# Nanobody mutations against ribosomal protein eL30

A single glutamate, the only acidic residue in the site, sits on a loop beside a helical patch of leucines and tyrosines. This surface belongs to the target, large ribosomal subunit protein eL30 from an unclassified Candidatus Altiarchaeales archaeon, and the binder is a 117-residue nanobody.

Target sequence: MKELKQKLGTAVKTGKLAIGSKNVIKLLLNGTSKMIILSVNCPKDLKEKIVYYCRLAEVPCHTAKSSGMEIGAACGKPFNISALAVIQEGDSTILDLAR

Starting nanobody: EVQLVESGGGLVQTGGSLRLSCTASGSISSFVLMGWYRQVPGTQYELVAGIFMGGNTKYEDSVKGRFTISRDNAKNTLYLQMNSLKPEDTGMYYCAGPTLSDPRKSWGQGTQVTVSS

The predicted pose of the binder on its target:
């Protein structure tokens, strides 16, 4: 958790993220995302759909051990985040989660 | 079911050029990531060049600046312009990609590219 919070915080400040399942799918189809992050409590149907689009677009998909509320807080948001896309990692090491 | 047929392979000397074509039996606008693959040692197929539904392109590092992928949606055809060819580019090249409705990649039968010294 602490490591993911630091990576997301740095990516928010120095990079570019897109939040929400609709934005994630749009970016996957356009080839503009480097990685997808899902919360541990992402609803099953939504997770299956996003994993499917990640396979089609050949984009790494990481399911975090953190809840959507924890991921929201790490991104500076007061709400649940079930899915986000990394467009630019900035100075963060967030892409290392795909390894 | 979209069928794919590759053509344009052949024997060429180092430094030469080839243009590969992949003609589809149906619309290619619904492919999520359509591209050219070649087999690497160890039984893997790796993407050499791809084009996304939205039009953005992606290339393997070893071919950047030498290969250009393009498509003509009206002709249902994907192209790969291969310039400055090297012997390590030798291999069987396949056109492939999944559609939104079919996640399994449709594959062609391949076209052989052979680059001599």
């Amino acid at each position: 958790m602490k490591e993911l919070k630091q990576k997301l915080g740095t990516a928010v400040k120095t990079g570019k993220l897109a939040i929400g399942s609709k934005n994630v799918i749009k970016l996957l189809l356009n080839g503009t995302s480097k990685m997808i992050i899902l919360s541990v409590n992402c609803p099953k149907d939504l997770k299956e759909k996003i994993v499917y689009y990640c396979r089609l677009a050949e984009v790494p998909c990481h399911t975090a051990k953190s809840s959507g509320m924890e991921i929201g807080a790490a991104c500076g948001k007061p709400f649940n985040i079930s899915a986000l896309a990394v467009i630019q990692e900035g100075d963060s090491t967030i892409l290392d989660l795909a390894r | 079911e979209v069928q794919l047929v590759e053509s344009g392979g052949g024997l060429v000397q180092t430094g030469g050029s080839l243009r590969l074509s992949c003609t589809a039996s149906g619309s290619i606008s619904s492919f999520v990531l359509m591209g050219w693959y070649r087999q690497v040692p160890g039984t893997q197929y790796e993407l050499v060049a791809g084009i996304f539904m939205g039009g953005n392109t992606k290339y393997e590092d070893s071919v950047k600046g030498r290969f250009t992928i393009s498509r003509d949606n009206a002709k249902n055809t994907l192209y790969l312009q291969m310039n400055s060819l090297k012997p390590e580019d030798t291999g069987m090249y396949y056109c492939a990609g999944p559609t939104l409705s079919d996640p399994r990649k449709s594959w062609g039968q391949g076209t052989q590219v052979t680059v001599s010294s």

All structures here are modeled, and every verdict on binding is a prediction drawn from them, not a measurement. Numbering runs sequentially along each chain, with no antibody scheme. Each trial mutates the working design, meaning the best one so far, and is compared with it.

## 1. Gly54Arg + Pro103Leu

The binder's Gly54, in CDR2, shares a backbone hydrogen bond with target Leu29, while Pro103 in CDR3 rests against target Tyr52. The pair, compared with the working design, is predicted to reduce affinity sharply. No reliable pose emerges. Losing proline's rigidity could loosen CDR3, but either mutation may be responsible.

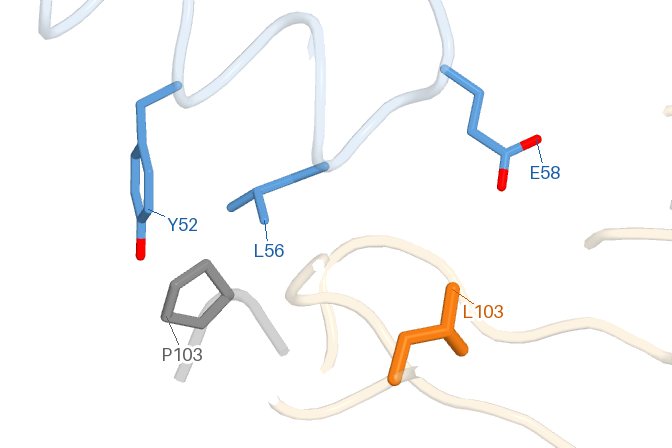
Pro103Leu laid onto the earlier pose by target Tyr52, Leu56 and Glu58, with the old side chain gray, the new one orange and target residues blue. Each close-up shows one of several predicted models, with close polar atoms joined by dashes; the text follows the consensus of the predictions, so the two can differ.

## 2. Met53Ile + Gly54Arg

Met53 in CDR2 only grazes target Leu29, the residue its neighbor Gly54 bonds to. The affinity prediction is a decline from the working design. The variant's placement is uncertain. Both trials with Arg54 lose ground, which casts suspicion on a positive charge near target Lys26, though arginine is never tried alone.

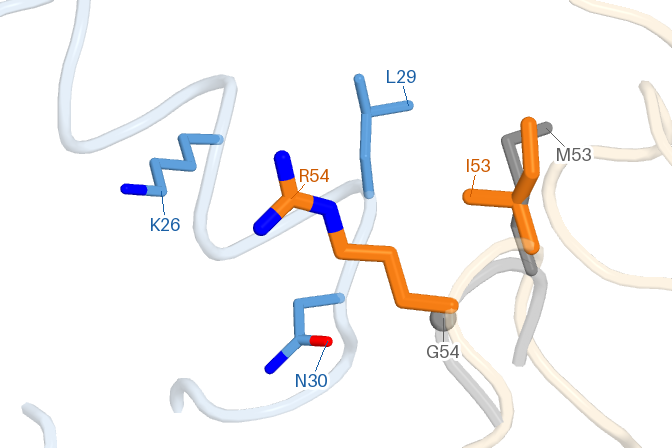
Met53Ile + Gly54Arg with target Lys26, Leu29 and Asn30.

## 3. Val32Ala

Val32 in CDR1 nestles against target Leu29, Leu56 and Ala57. The predicted effect of Val32Ala on binding is strongly negative, and the model cannot place the nanobody with confidence. Removing two methyl groups probably leaves a gap in this hydrophobic cluster.

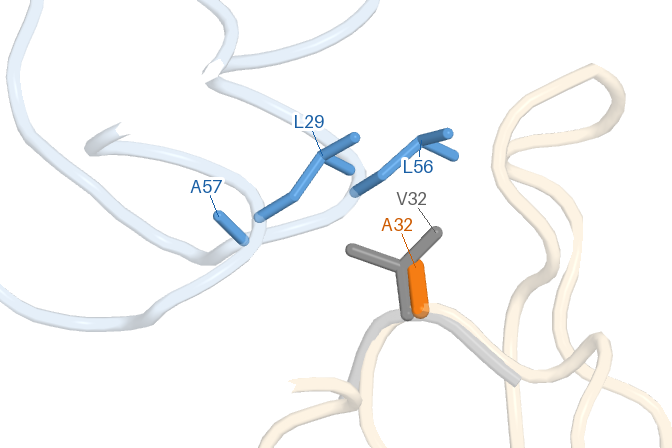
Val32Ala laid onto the earlier pose among target Leu29, Leu56 and Ala57.

## 4. Leu100Phe + Ser101Tyr

In CDR3, Leu100 lies against target Tyr53 and hydrogen-bonds through its backbone to target Tyr52, which Ser101 just brushes. Predicted binding by this variant trails that of the working design. Two adjacent rings may crowd the loop, but there is no dependable pose to check that against.

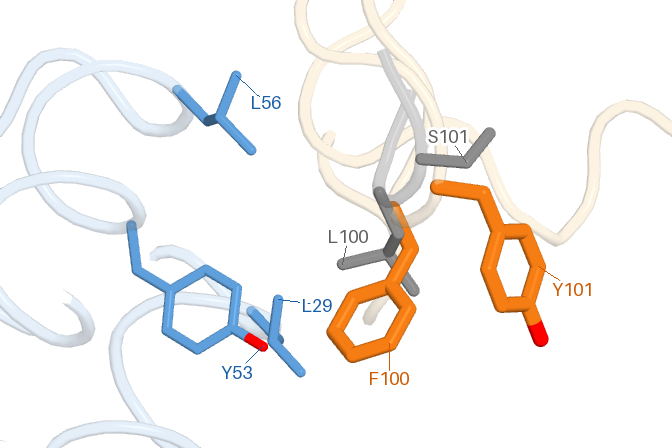
Leu100Phe + Ser101Tyr near target Leu29, Tyr53 and Leu56.

## 5. Phe52Leu + Leu100Arg

The binder's Phe52, in CDR2, covers target Asn30, Gly31 and Ala57, while Leu100 engages the two target tyrosines. The variant shows greatly reduced binding in the prediction, with no convincing docked arrangement. Leucine may cover the loop less well than a flat ring, although the arginine could equally be the cause.

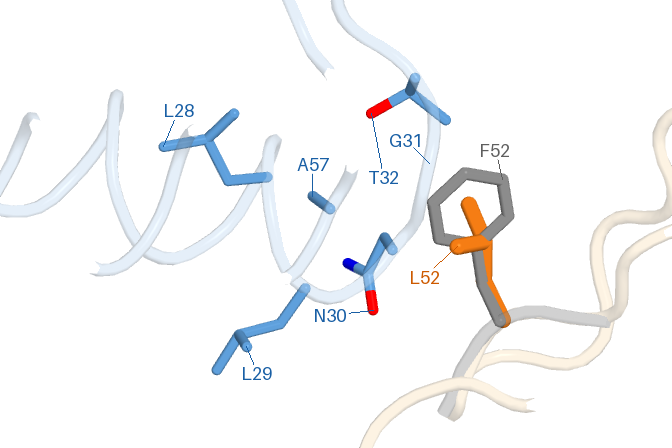
Phe52Leu laid onto the earlier pose near target Asn30, Gly31 and Ala57.

## 6. Leu100Glu

Here Leu100 changes alone, and its side chain offers target Tyr53 only nonpolar contact. Leu100Glu is predicted to enhance affinity and joins the working design.

Glu100 keeps the backbone bond to target Tyr52 and the packing on target Tyr53, and adds a hydrogen bond to the latter. Glutamate likely suits a tyrosine because its methylenes can lie against the ring while its carboxylate accepts a bond from the hydroxyl.

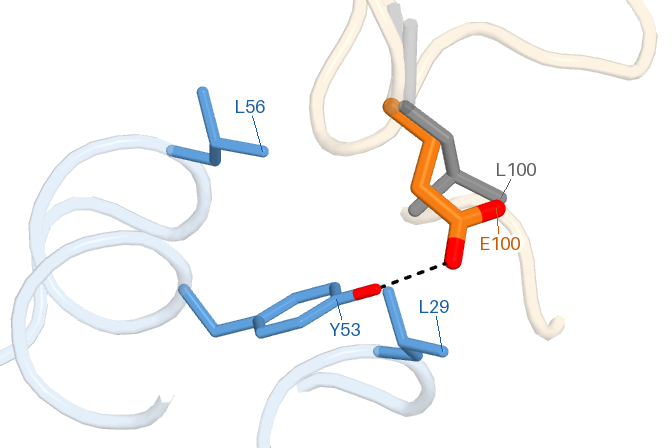
Leu100Glu with target Leu29, Tyr53 and Leu56.

## 7. Val32Asn + Gly54Ser

Val32 contacts target Leu29, Leu56 and Ala57, and Gly54 bonds to the backbone of that same Leu29. The affinity forecast is a steep decline from the working design, and no pose is trustworthy. A polar amide would plausibly fit poorly among those hydrophobic side chains, though serine's share is unknown.

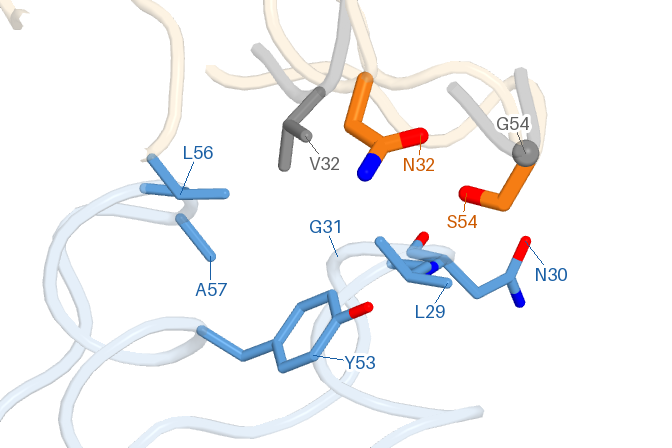
Val32Asn + Gly54Ser laid onto the earlier pose by target Leu29, Asn30, Leu56 and Ala57.

## 8. Phe52Tyr + Asn56Gly

The binder's Phe52 sits over target Asn30, Gly31 and Ala57. Asn56, also in CDR2, leans on target Asn30 and hydrogen-bonds to its backbone. The modeled effect on binding is positive, so both mutations carry forward.

The new tyrosine keeps the ring's contacts and adds a hydrogen bond to the backbone of target Ala57, presumably through its hydroxyl. Gly56 bonds backbone to backbone with target Asn30, and binder Lys58 gains a bond to the backbone of target Glu58. The credit belongs to the pair.

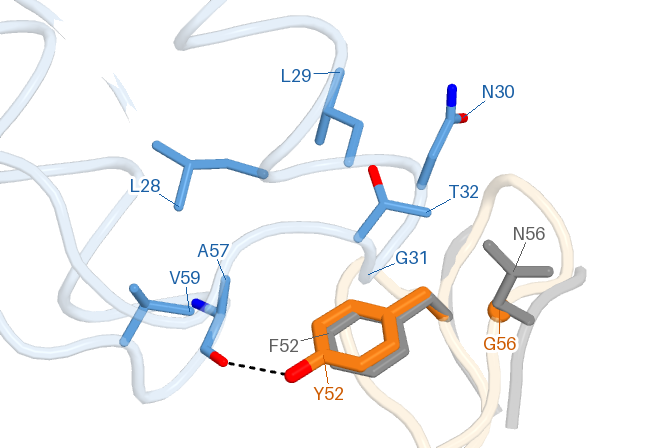
Phe52Tyr + Asn56Gly with target Asn30, Gly31 and Ala57.

## 9. Gly54Trp + Glu100Trp

Gly54 holds the backbone of target Leu29, and Glu100 bonds to both target tyrosines. Computed binding falls far behind that of the working design, and the pose is unresolved. Losing the carboxylate and adding two bulky rings are both plausible costs.

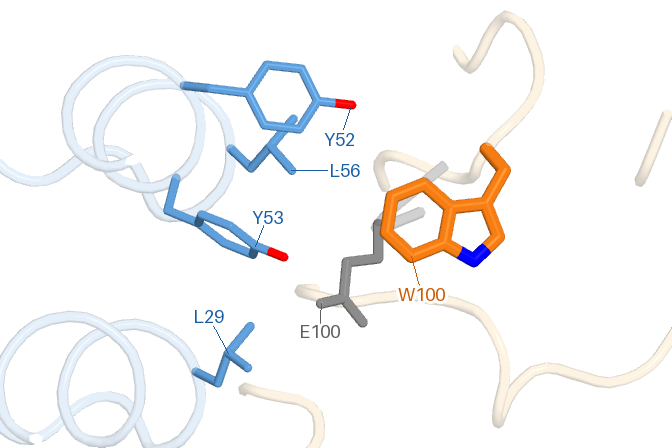
Glu100Trp laid onto the earlier pose by target Tyr52, Tyr53 and Leu56.

## 10. Tyr52Phe + Pro98Val

The binder's Tyr52 covers target Asn30 and Gly31 and bonds to the backbone of target Ala57. Pro98 in CDR3 presses on target Leu56. The variant shows much weaker predicted binding and no credible pose. Phenylalanine lacks the hydroxyl, but earlier designs dock with it, so the lost proline may matter too.

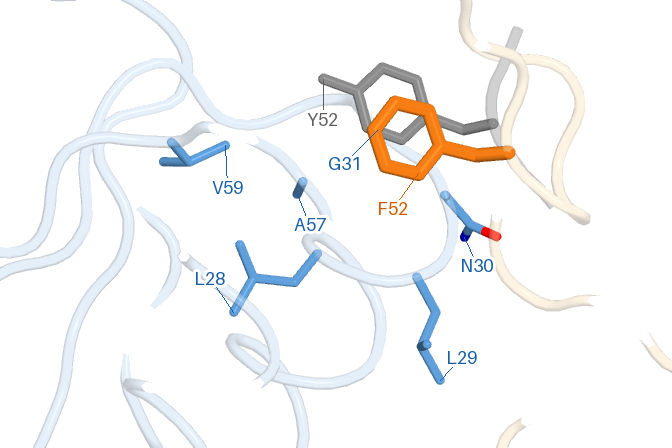
Tyr52Phe near target Asn30, Gly31 and Ala57.

## 11. Gly56Ile + Glu100Leu

Gly56 bonds to the backbone of target Asn30, and Glu100 to both target tyrosines. Together these mutations are predicted to reduce affinity greatly.

Ile56 makes only glancing contact with target Asn30, Gly31 and Thr32, and its backbone bond is gone. Leu100 keeps the packing and the backbone bond but drops the hydrogen bond to target Tyr53. Both losses probably contribute.

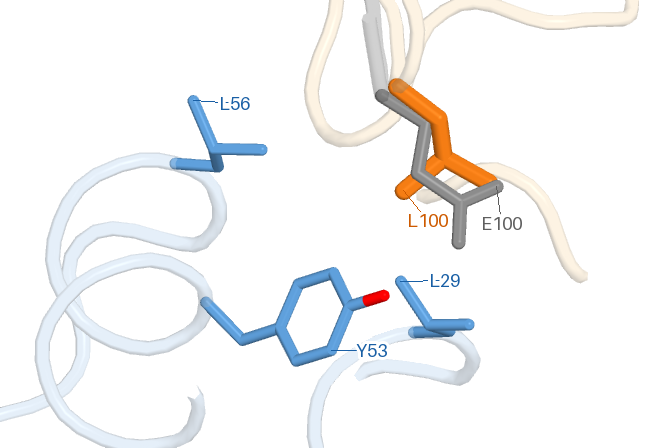
Glu100Leu with target Leu29, Tyr53 and Leu56.

## 12. Gly54Leu + Asp102Glu

Gly54 meets target Leu29 through its backbone alone, and Asp102 in CDR3 skims target Tyr52. The affinity prediction is an improvement over the working design, and both mutations are kept.

Leu54 preserves the backbone bond and packs against target Leu29 and Asn30. Binder Tyr52 and Met53 now also pack against Leu29, and Met53 adds a backbone bond to it. In exchange, Gly56 loses its bond to the backbone of target Asn30, and binder Lys58 its bond to target Glu58. Glu102 remains peripheral, so closer wrapping of Leu29 is the likelier explanation, though neither mutation is isolated.

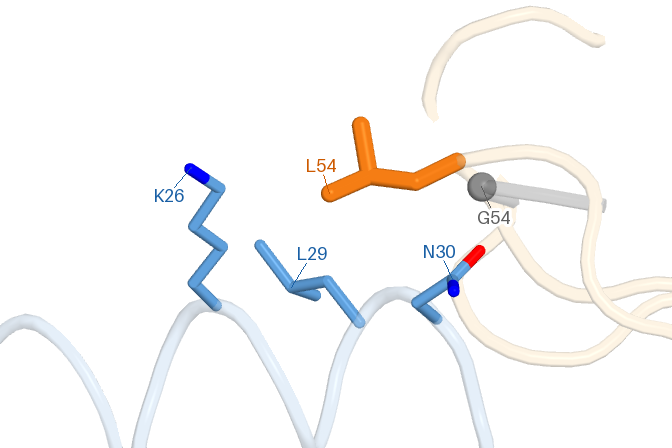
Gly54Leu with target Lys26, Leu29 and Asn30.

## 13. Leu33Trp

Leu33 in CDR1 lies against target Glu58. The computed effect of Leu33Trp on binding is strongly negative.

Trp33 gains a hydrogen bond to the backbone of target Leu56, and Leu54 reaches target Lys26. However, Val32 loses contact with target Leu29 and Ala57, and framework Tyr37 loses its hydrogen bond to target Glu58. The large ring seems to push its neighbors out of place.

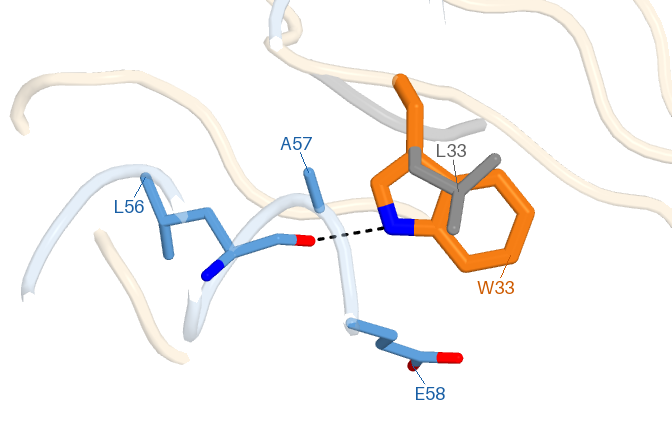
Leu33Trp with target Leu56, Ala57 and Glu58.

## 14. Tyr52Gln

The binder's Tyr52 now spans target Leu29, Asn30, Gly31 and Ala57, bonding to the backbone of the last. Predicted binding by the Tyr52Gln variant lags far behind the working design, and no firm pose is found. Glutamine can hydrogen-bond, but it probably cannot replace the ring's broad packing surface.

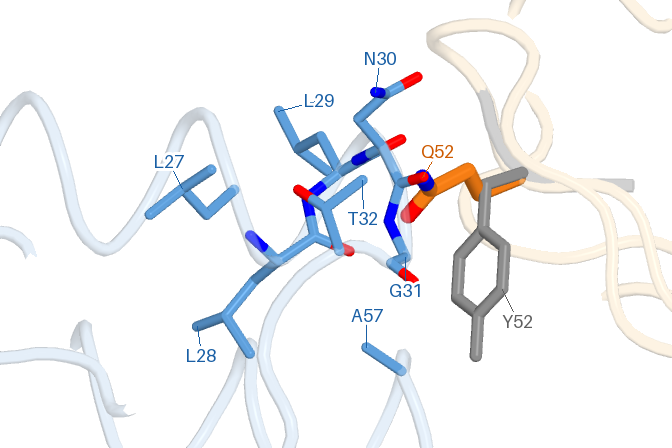
Tyr52Gln laid onto the earlier pose near target Leu29, Asn30, Gly31 and Ala57.

## 15. Leu33Arg + Leu54Ile

Leu33 rests on target Glu58, while Leu54 bonds to target Leu29 and packs against it and Asn30. The variant shows sharply reduced binding in the model.

Ile54 reproduces leucine's contacts, and Arg33 forms a salt bridge with target Glu58, but Tyr37 again loses its bond there. Arginine may be competing for a carboxylate already served by binder Tyr37 and Lys105, though a cost from isoleucine cannot be excluded.

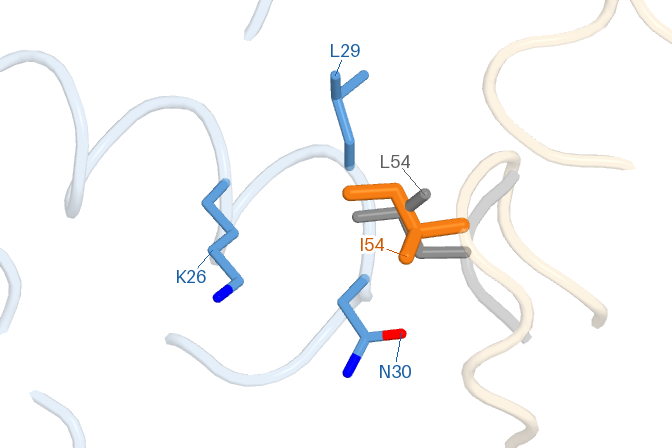
Leu54Ile with target Lys26, Leu29 and Asn30.

## 16. Tyr52Phe + Leu54Gly

The binder's Tyr52 and Leu54 both pack against target Leu29 and Asn30, and the tyrosine bonds to target Ala57. Restoring the starting residues is predicted to reduce affinity substantially.

Phe52 loses the Ala57 bond and the Leu29 contact, and Gly54 keeps only its backbone bond. Met53 lets go of target Leu29, and Gly56 loses a remaining hydrogen bond to target Asn30. The CDR2 contacts appear to support one another.

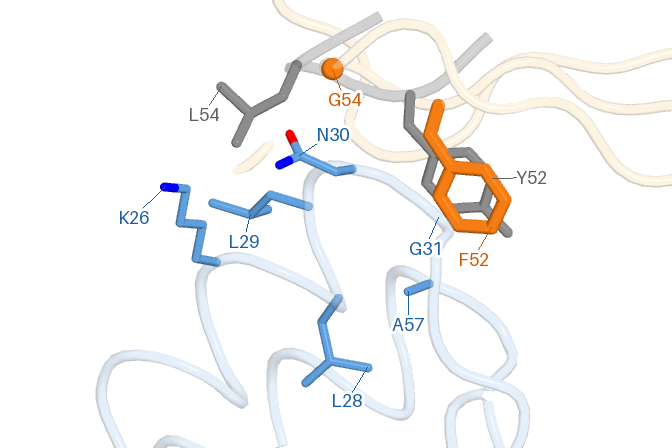
Tyr52Phe + Leu54Gly with target Leu29, Asn30, Gly31 and Ala57.

## The final design and what the target favors

The best design comes from trial 12 and carries Phe52Tyr + Gly54Leu + Asn56Gly + Leu100Glu + Asp102Glu. It is predicted to bind far better than the starting nanobody, with a confidently modeled interface.

Final sequence: EVQLVESGGGLVQTGGSLRLSCTASGSISSFVLMGWYRQVPGTQYELVAGIYMLGGTKYEDSVKGRFTISRDNAKNTLYLQMNSLKPEDTGMYYCAGPTESEPRKSWGQGTQVTVSS

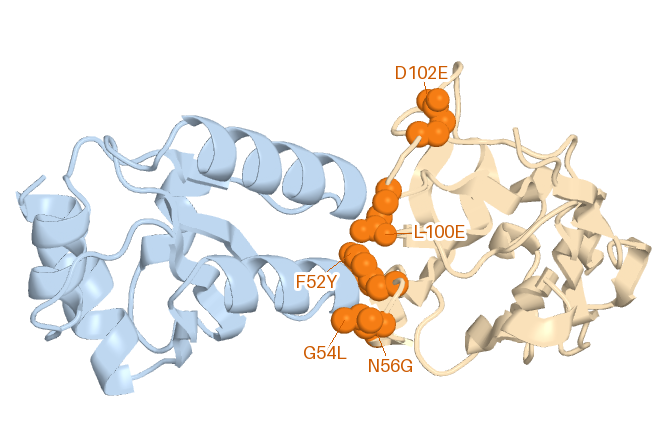
The whole final complex, with the target pale blue, the binder pale orange and the side chains that differ from the start as orange spheres.

The predictions favor close hydrophobic packing around target Leu29, Leu56 and Ala57. That means valine at binder position 32 and an aromatic ring at 52, preferably tyrosine. Leu54 and Gly56 fit the favored CDR2 arrangement, although each arrives with a second mutation.

At binder position 100, they favor glutamate, which both packs against and bonds to target Tyr53. The prolines at 98 and 103 contact the same helix and are prudent to keep, though neither is changed alone. Target Glu58 appears best served by the binder's existing Leu33, Tyr37 and Lys105.

The models argue against shrinking Val32, removing the ring at 52 or enlarging Leu33. Arginine and tryptophan at 54 or 100 appear only in pairs that fare worse. Above all, a new hydrogen bond or salt bridge is not expected to help if it displaces contacts the binder already makes.